# A nanobody against a GGDEF domain-containing protein

The target was a GGDEF domain-containing protein from Actinomycetes.

Target sequence: MTREPFTPTVRSQTDLEAAWRRLMGPWSFGGQSVWMMLIVDDVPLPQLTEITETDEPDVQITANLAALLRRLEDDVVPGARFAFLLSRPGSGFITALDRRRASALYDAARAAAVSCEVVHLATKGAIRPIPPDELDALAPTA

Starting nanobody, numbered sequentially rather than by an antibody scheme: DVQLVESGGGLVQPGGSLRLSCAASESISVHSLYAWYRQGPGEQRELVAVIIGGGITAYADSVKGRFTISRDNAKNMVYLLMSNLRPEDTAVYYCNRNLTGPWGQGTQVTVSS

Modelled complex:
Amino acid sequence: MTREPFTPTVRSQTDLEAAWRRLMGPWSFGGQSVWMMLIVDDVPLPQLTEITETDEPDVQITANLAALLRRLEDDVVPGARFAFLLSRPGSGFITALDRRRASALYDAARAAAVSCEVVHLATKGAIRPIPPDELDALAPTA
Amino acid sequence: DVQLVESGGGLVQPGGSLRLSCAASESISVHSLYAWYRQGPGEQRELVAVIIGGGITAYADSVKGRFTISRDNAKNMVYLLMSNLRPEDTAVYYCNRNLTGPWGQGTQVTVSS
Repeated sequence: MTREPFTPTVRSQTDLEAAWRRLMGPWSFGGQSVWMMLIVDDVPLPQLTEITETDEPDVQITANLAALLRRLEDDVVPGARFAFLLSRPGSGFITALDRRRASALYDAARAAAVSCEVVHLATKGAIRPIPPDELDALAPTA
Repeated sequence: DVQLVESGGGLVQPGGSLRLSCAASESISVHSLYAWYRQGPGEQRELVAVIIGGGITAYADSVKGRFTISRDNAKNMVYLLMSNLRPEDTAVYYCNRNLTGPWGQGTQVTVSS
């Protein structure tokens, strides 16, 4: 009999949120970070990547992230789906800065032409999605 | 506030080797991203090599097979081993963990005959 210590399958937002809850340890964040998960054939790679950010995203972060994603997609994990989790201290109320941070991640994935899952926000005791359609209620068209 | 200081650059002949070092002021994490960038005269800064969680590495096409990024957590160091150097590798090399600045002074690598 084989016991499965960790073999999640991620095919939905609900699966992805559950995977984040399983892979993230106790949520006690001293500062802002971005966590990256690589999903190959619906299975997350077990090692997460942390990218420490400044408070405000800018065009340079987006460009550098896009270059990274392109290299990973081309040479390491062809066909991977990328998933991001924003972590920070404080309450789980989504702020304007949280939306700008998520927007920068979506922009980087789009620029890199890679598959990007819904971005999540992690705060003390909470994980929740930030879908692309919640980033800018005033600009519904591309 | 993590500080990263680059060193190990120099003048080298084509075909030569150098190892660049990136000293971190805090412990190196197995989850953290570390990257080397370079900027040639009048050029934009470009990603050269990256090491991500799990020790996965990726490289720009121009350096693939010649450069190796690694880390030594015990010494709080990230390295870029450069082999078979070419004149077009001449640049200031920067180490960073944030995919953006602030950038240090970098370390100059000059490849010429």

Every structure and outcome here reflects a computational prediction, not a laboratory measurement.

## CDR1 and CDR2 along the target's strand

Round 1 changed the binder's serine 32 to glutamate and tyrosine 59 to phenylalanine, giving parity in predicted affinity. In CDR1, Ser32 had only grazed target Glu50, and glutamate put a second negative charge beside it. Position 59 stayed marginal to target Arg71 and Asp75. Some packing elsewhere disappeared without evident cost, and the starting design remained the incumbent.

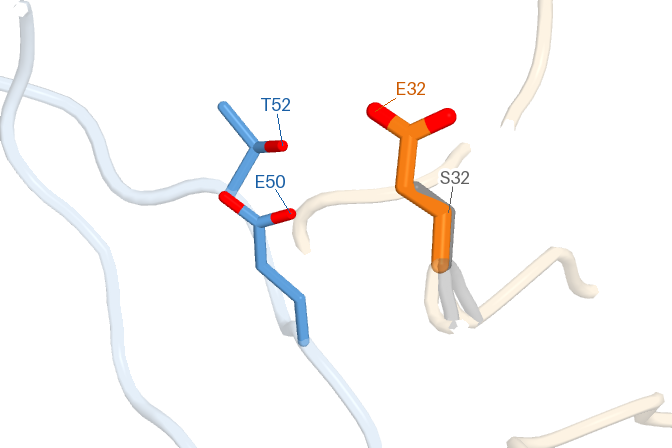
Serine 32 to glutamate near target Glu50 and Thr52, with the old side chain gray, the new one orange and target residues blue. Dashes in these pictures mark polar contacts in a single prediction; the text goes by what most predictions agree on, which may be fewer bonds.

In round 2, when isoleucine 52 to tyrosine and glycine 53 to histidine were applied, predicted binding weakened sharply. In CDR2, Ile52 had rested against target Thr49 and Leu72, while the Gly53 backbone hydrogen-bonded to Thr49. The variant could not be placed reliably. Crowding was plausible, but the two mutations could not be separated.

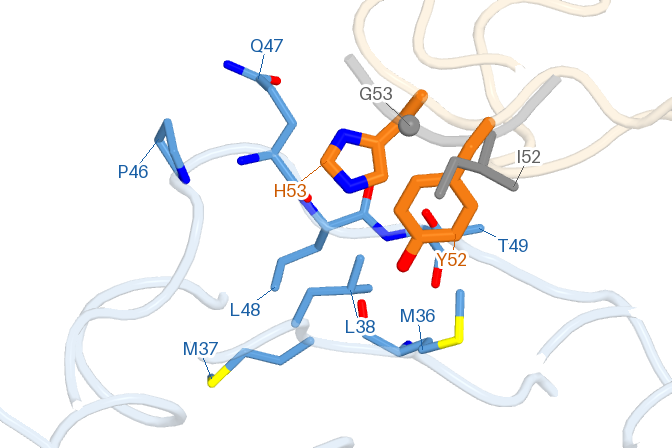
Isoleucine 52 to tyrosine and glycine 53 to histidine, overlaid on the earlier pose near target Met36, Gln47, Leu48 and Thr49.

In round 3, isoleucine 52 to glutamine, taken on its own, strongly disfavored predicted binding. Glutamine hydrogen-bonded to target Thr49 but lost Leu72, and the binder's Gly53 gave up its bond to Thr49. A polar amide was apparently a poor substitute for hydrophobic contact here.

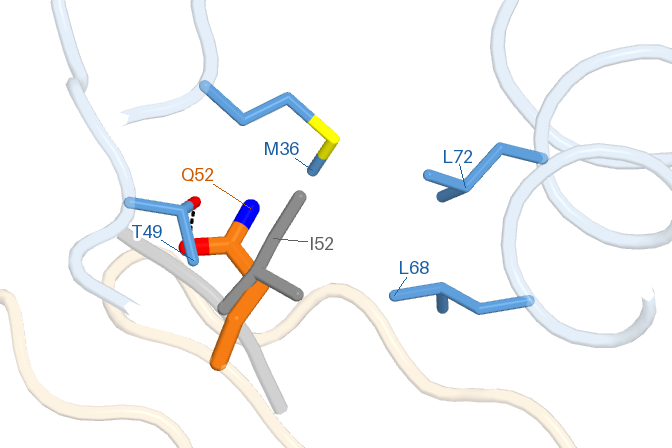
Isoleucine 52 to glutamine among target Met36, Thr49, Leu68 and Leu72.

In round 4, once glycine 53 to leucine was introduced, the modelled interaction weakened. Leucine lay against target Gln47 and Leu48, but the backbone bond to Thr49 vanished, as did the bond from binder Arg97 to target Thr52. Glycine's small size probably let the loop approach the strand closely.

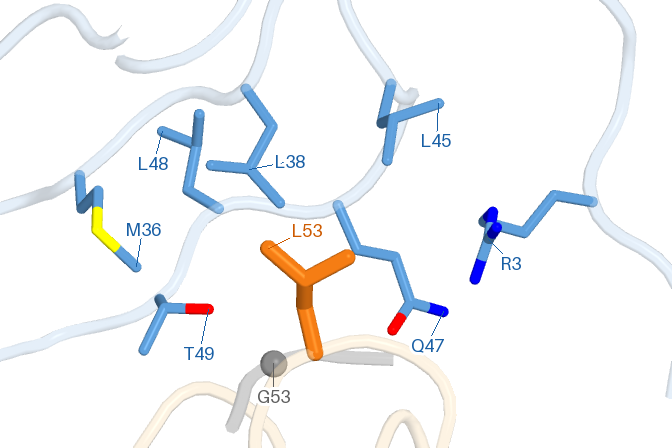
Glycine 53 to leucine beside target Gln47, Leu48 and Thr49.

## CDR1 and CDR3 between strand and helix

Round 5 combined leucine 33 to isoleucine with leucine 99 to proline, and predicted binding was impaired. The binder's Leu33 had formed a backbone-to-backbone hydrogen bond with target Glu50 and touched Ile51; isoleucine exchanged these for Thr49 and Leu68. In CDR3, proline kept Leu99's contacts with target Ile51, Asn64 and Leu65 and added Ile61. The lost backbone pairing was a plausible cause, although neither mutation was tested alone.

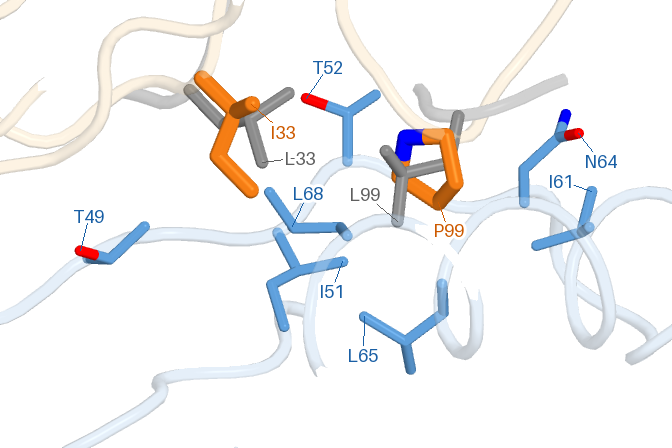
Leucine 33 to isoleucine and leucine 99 to proline near target Thr49, Ile51, Ile61, Asn64, Leu65 and Leu68.

In round 6, the serine 32 to histidine variant, set against the incumbent, was a stronger predicted binder. Where serine had hardly reached the target, histidine lay along Glu50, Ile51 and Thr52, hydrogen-bonding to the backbone of Glu50 and Thr52 and to the Thr52 side chain. Its flat ring can both donate and accept hydrogen bonds, which likely suited the exposed strand. This variant became the incumbent.

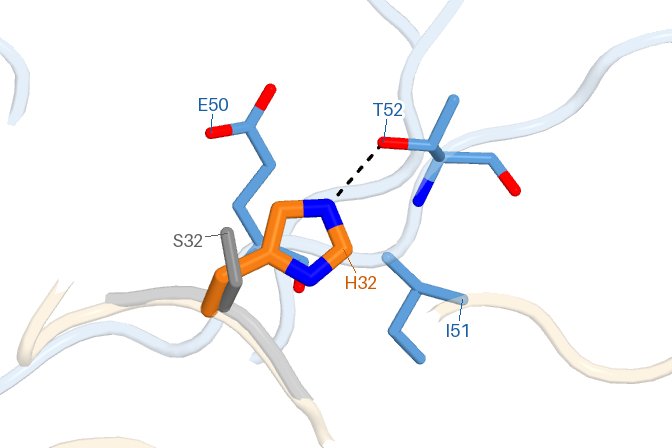
Serine 32 to histidine beside target Glu50, Ile51 and Thr52.

Round 7 changed histidine 32 to aspartate, for a loss in predicted affinity. The ring's bonds and packing disappeared, a negative charge sat near target Glu50, and binder Leu33 lost its backbone bond to that residue. Since glutamate had been tolerated in place of serine in round 1, losing histidine may have mattered more than repulsion.

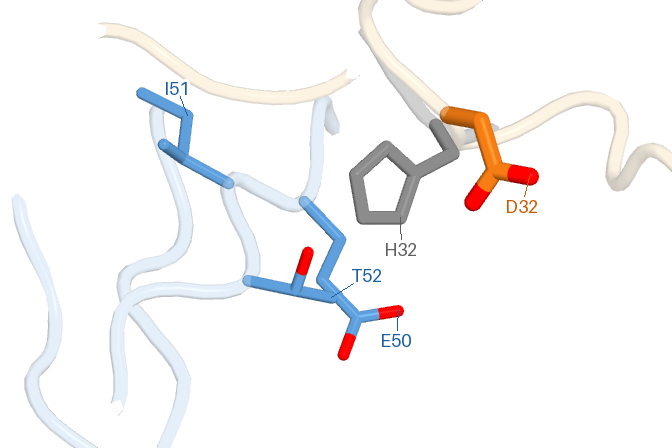
Histidine 32 to aspartate beside target Glu50, Ile51 and Thr52.

## The helix face and the strand edge

In round 8, when alanine 58 to tyrosine was applied, predicted binding weakened. Both residues at this CDR2 position touched target Arg71, so the large ring found no new partner. Binder Lys64 no longer sat near the similarly charged Arg71, which should if anything have helped. The contacts left this loss unexplained.

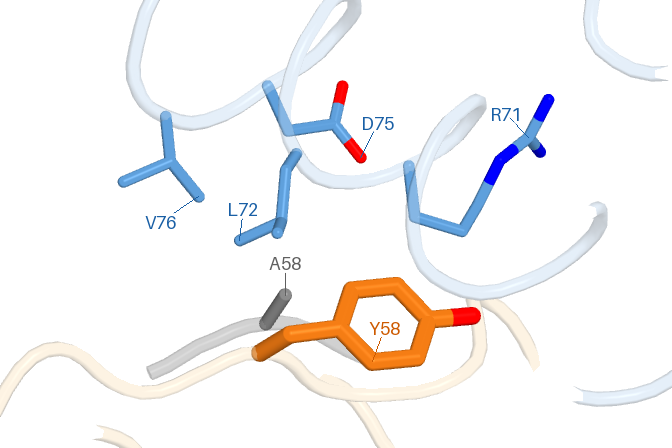
Alanine 58 to tyrosine facing target Arg71, Leu72, Asp75 and Val76.

In round 9, leucine 33 to glutamate by itself appeared to disfavor binding in the model. Glutamate only skimmed target Thr49, Glu50 and Leu68, giving up the backbone pairing and the contact with Ile51. Binder His32 also lost its hold on Glu50 and Ile51, suggesting that leucine helped seat its neighbor.

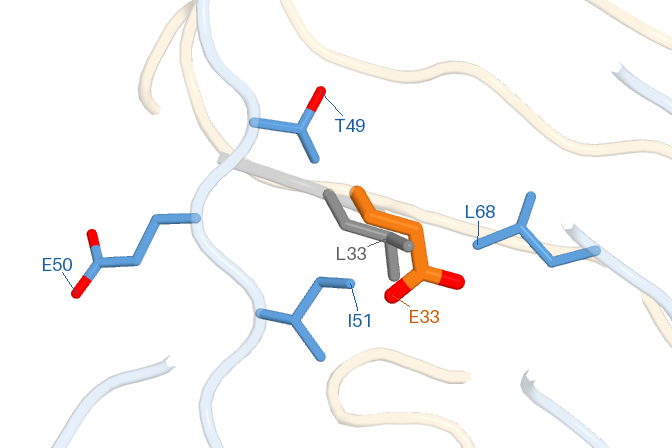
Leucine 33 to glutamate near target Thr49, Glu50, Ile51 and Leu68.

## The CDR2 loop and its neighbors

In round 10, once glycine 53 to histidine was introduced alone, the predicted interaction weakened. Histidine touched target Gln47 and bonded to the Leu48 backbone, but the Thr49 bond was lost and binder Ile52 parted from target Leu72. As with leucine, new contacts apparently failed to compensate. The loss was milder than in round 2, hinting that Tyr52 had contributed there.

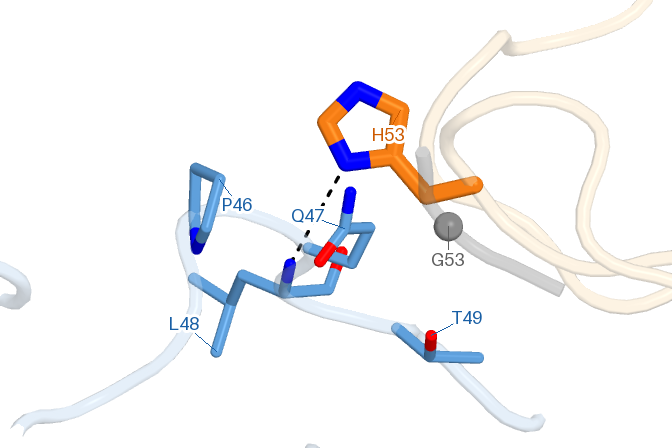
Glycine 53 to histidine near target Pro46, Gln47, Leu48 and Thr49.

Round 11 changed threonine 57 to leucine, and computed binding was impaired. Either residue merely brushed target Val76, so local contacts explained little. Farther away, binder His32 lost its bonds to the target backbone and its contact with Ile51, suggesting an indirect shift in how the nanobody sat.

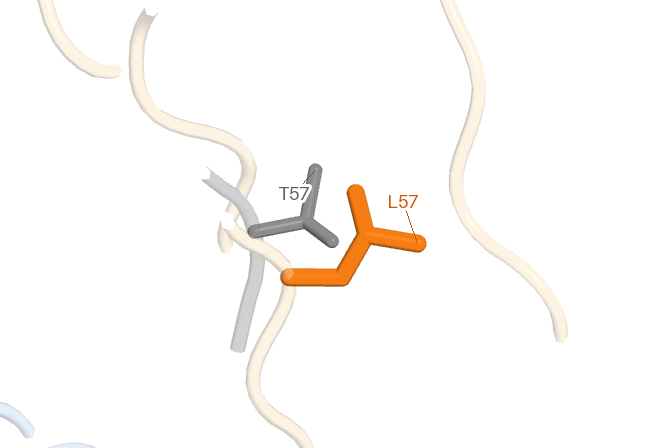
Threonine 57 to leucine, with no target residue near enough to draw.

In round 12, the isoleucine 52 to arginine variant was a far weaker predicted binder than the incumbent. No dependable pose emerged. A long, charged side chain presumably fitted poorly where isoleucine had bridged target Thr49 and Leu72, consistent with the glutamine result.

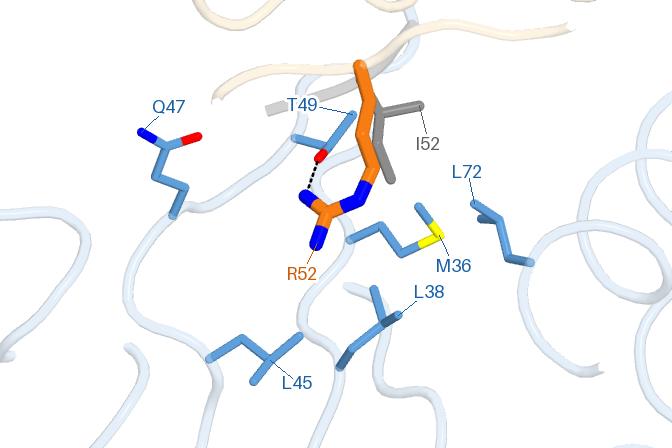
Isoleucine 52 to arginine near target Met36, Leu38, Thr49 and Leu72.

Round 13 changed glycine 54 to serine, giving a loss in predicted affinity. Glycine had just grazed target Gln47, and serine added only a faint contact with Thr49. Binder Ile52 again lost target Leu72, so the turn may have needed glycine's backbone freedom to position it.

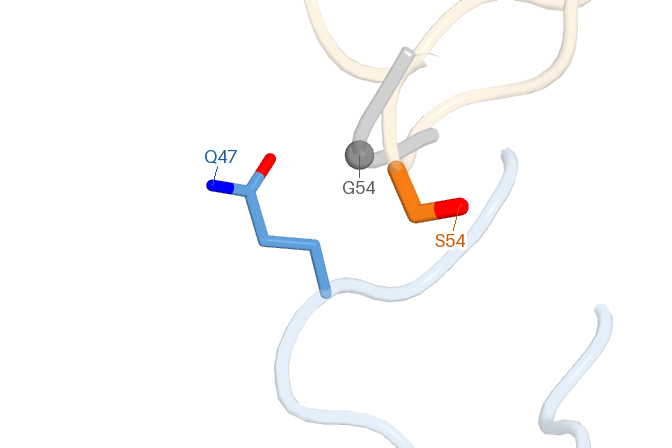
Glycine 54 to serine beside target Gln47.

## CDR1, CDR2 and CDR3 across strand and helix

In round 14, when histidine 32 to isoleucine was applied, modelled binding weakened. Isoleucine still touched target Glu50 but lost Ile51 and Thr52, and its side chain could form no hydrogen bonds. Hydrophobic bulk alone seemed unable to replace the polar ring.

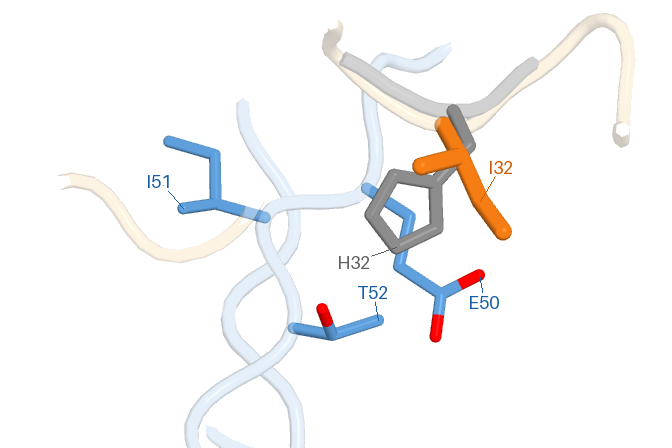
Histidine 32 to isoleucine beside target Glu50, Ile51 and Thr52.

In round 15, alanine 58 to valine and threonine 100 to serine, taken together, appeared to favor binding in the prediction. Valine kept target Arg71 and also reached Leu72, which tyrosine had not. Serine in CDR3 preserved threonine's contact with target Ile61. The extra hydrophobic contact was a plausible explanation, but neither mutation was isolated. Both joined His32 in the new incumbent.

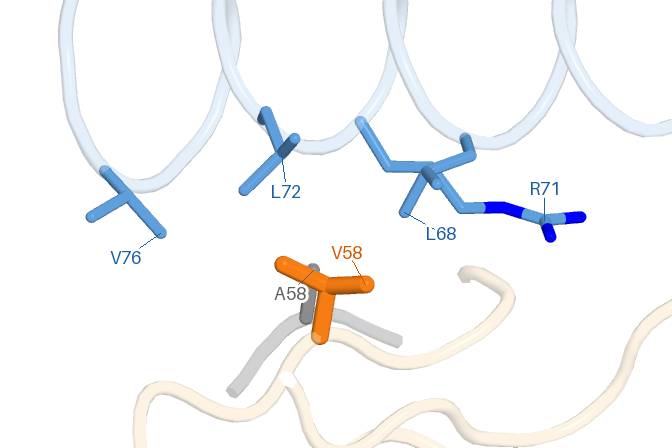
Alanine 58 to valine facing target Leu68, Arg71, Leu72 and Val76.

In round 16, once asparagine 98 to serine was introduced, the predicted interaction strengthened. Asparagine had by then only glancing contact with target Ile51, Thr52 and Glu53, and serine stayed similarly loose near Ile51 and Thr52. However, binder Arg97 gained a backbone-to-backbone hydrogen bond with Thr52. The smaller side chain may have let CDR3 settle against the strand, and the mutation was kept.

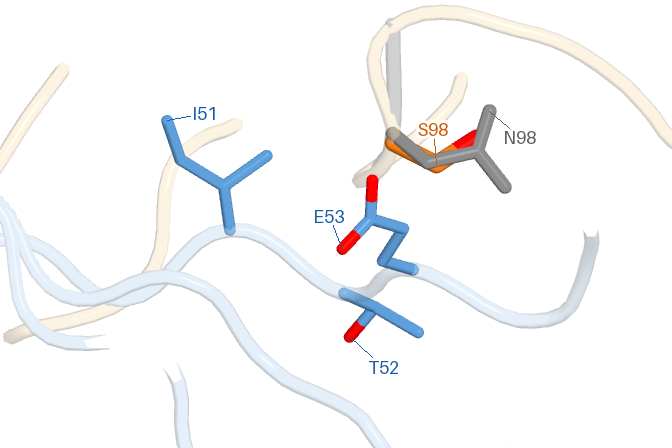
Asparagine 98 to serine near target Ile51, Thr52 and Glu53.

## The whole interface

The round 16 design, carrying His32, Val58, Ser98 and Ser100, was the best overall. Its predicted binding was far better than the start's, and its interface was modelled with confidence.

Final sequence: DVQLVESGGGLVQPGGSLRLSCAASESISVHHLYAWYRQGPGEQRELVAVIIGGGITVYADSVKGRFTISRDNAKNMVYLLMSNLRPEDTAVYYCNRSLSGPWGQGTQVTVSS

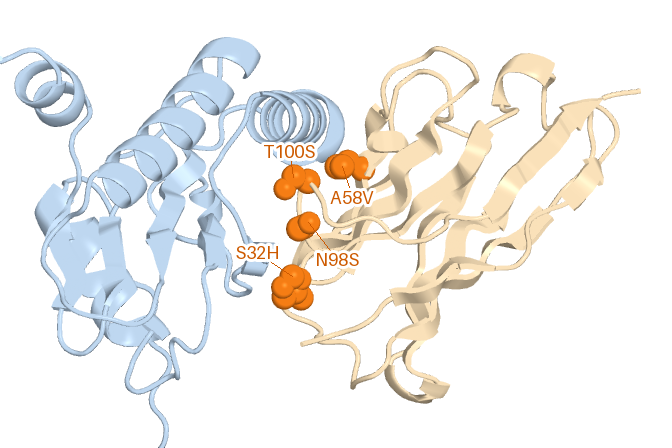
The final complex, with the target pale blue, the binder pale orange and the side chains changed from the start as orange spheres.

Along the target's strand from Thr49 to Thr52, the predictions favored close backbone hydrogen bonding from binder His31, Leu33, Gly53 and Arg97. They preferred histidine's polar ring at binder position 32, leucine at 33, glycines at 53 and 54, and a small serine at 98.

Against the target's helical face, they favored aliphatic side chains, above all binder Ile52 against target Leu72, with Val58 alongside as part of a paired change. Binder Val50, Ile56, Leu99 and Ser100 covered target Leu68, Val76, Leu65 and Ile61, respectively. Salt bridges from binder Asp61 and Lys64 to target Arg71 and Asp75 were present in the final design but were never tested.

In the binder, the predictions argued most strongly against polar or charged replacements at 52. They also disfavored side chains at 53 or 54, glutamate at 33, aspartate or isoleucine in place of His32, leucine at 57 and tyrosine at 58. New contacts generally did not pay when they displaced the strand's hydrogen bonds or the packing against target Leu72.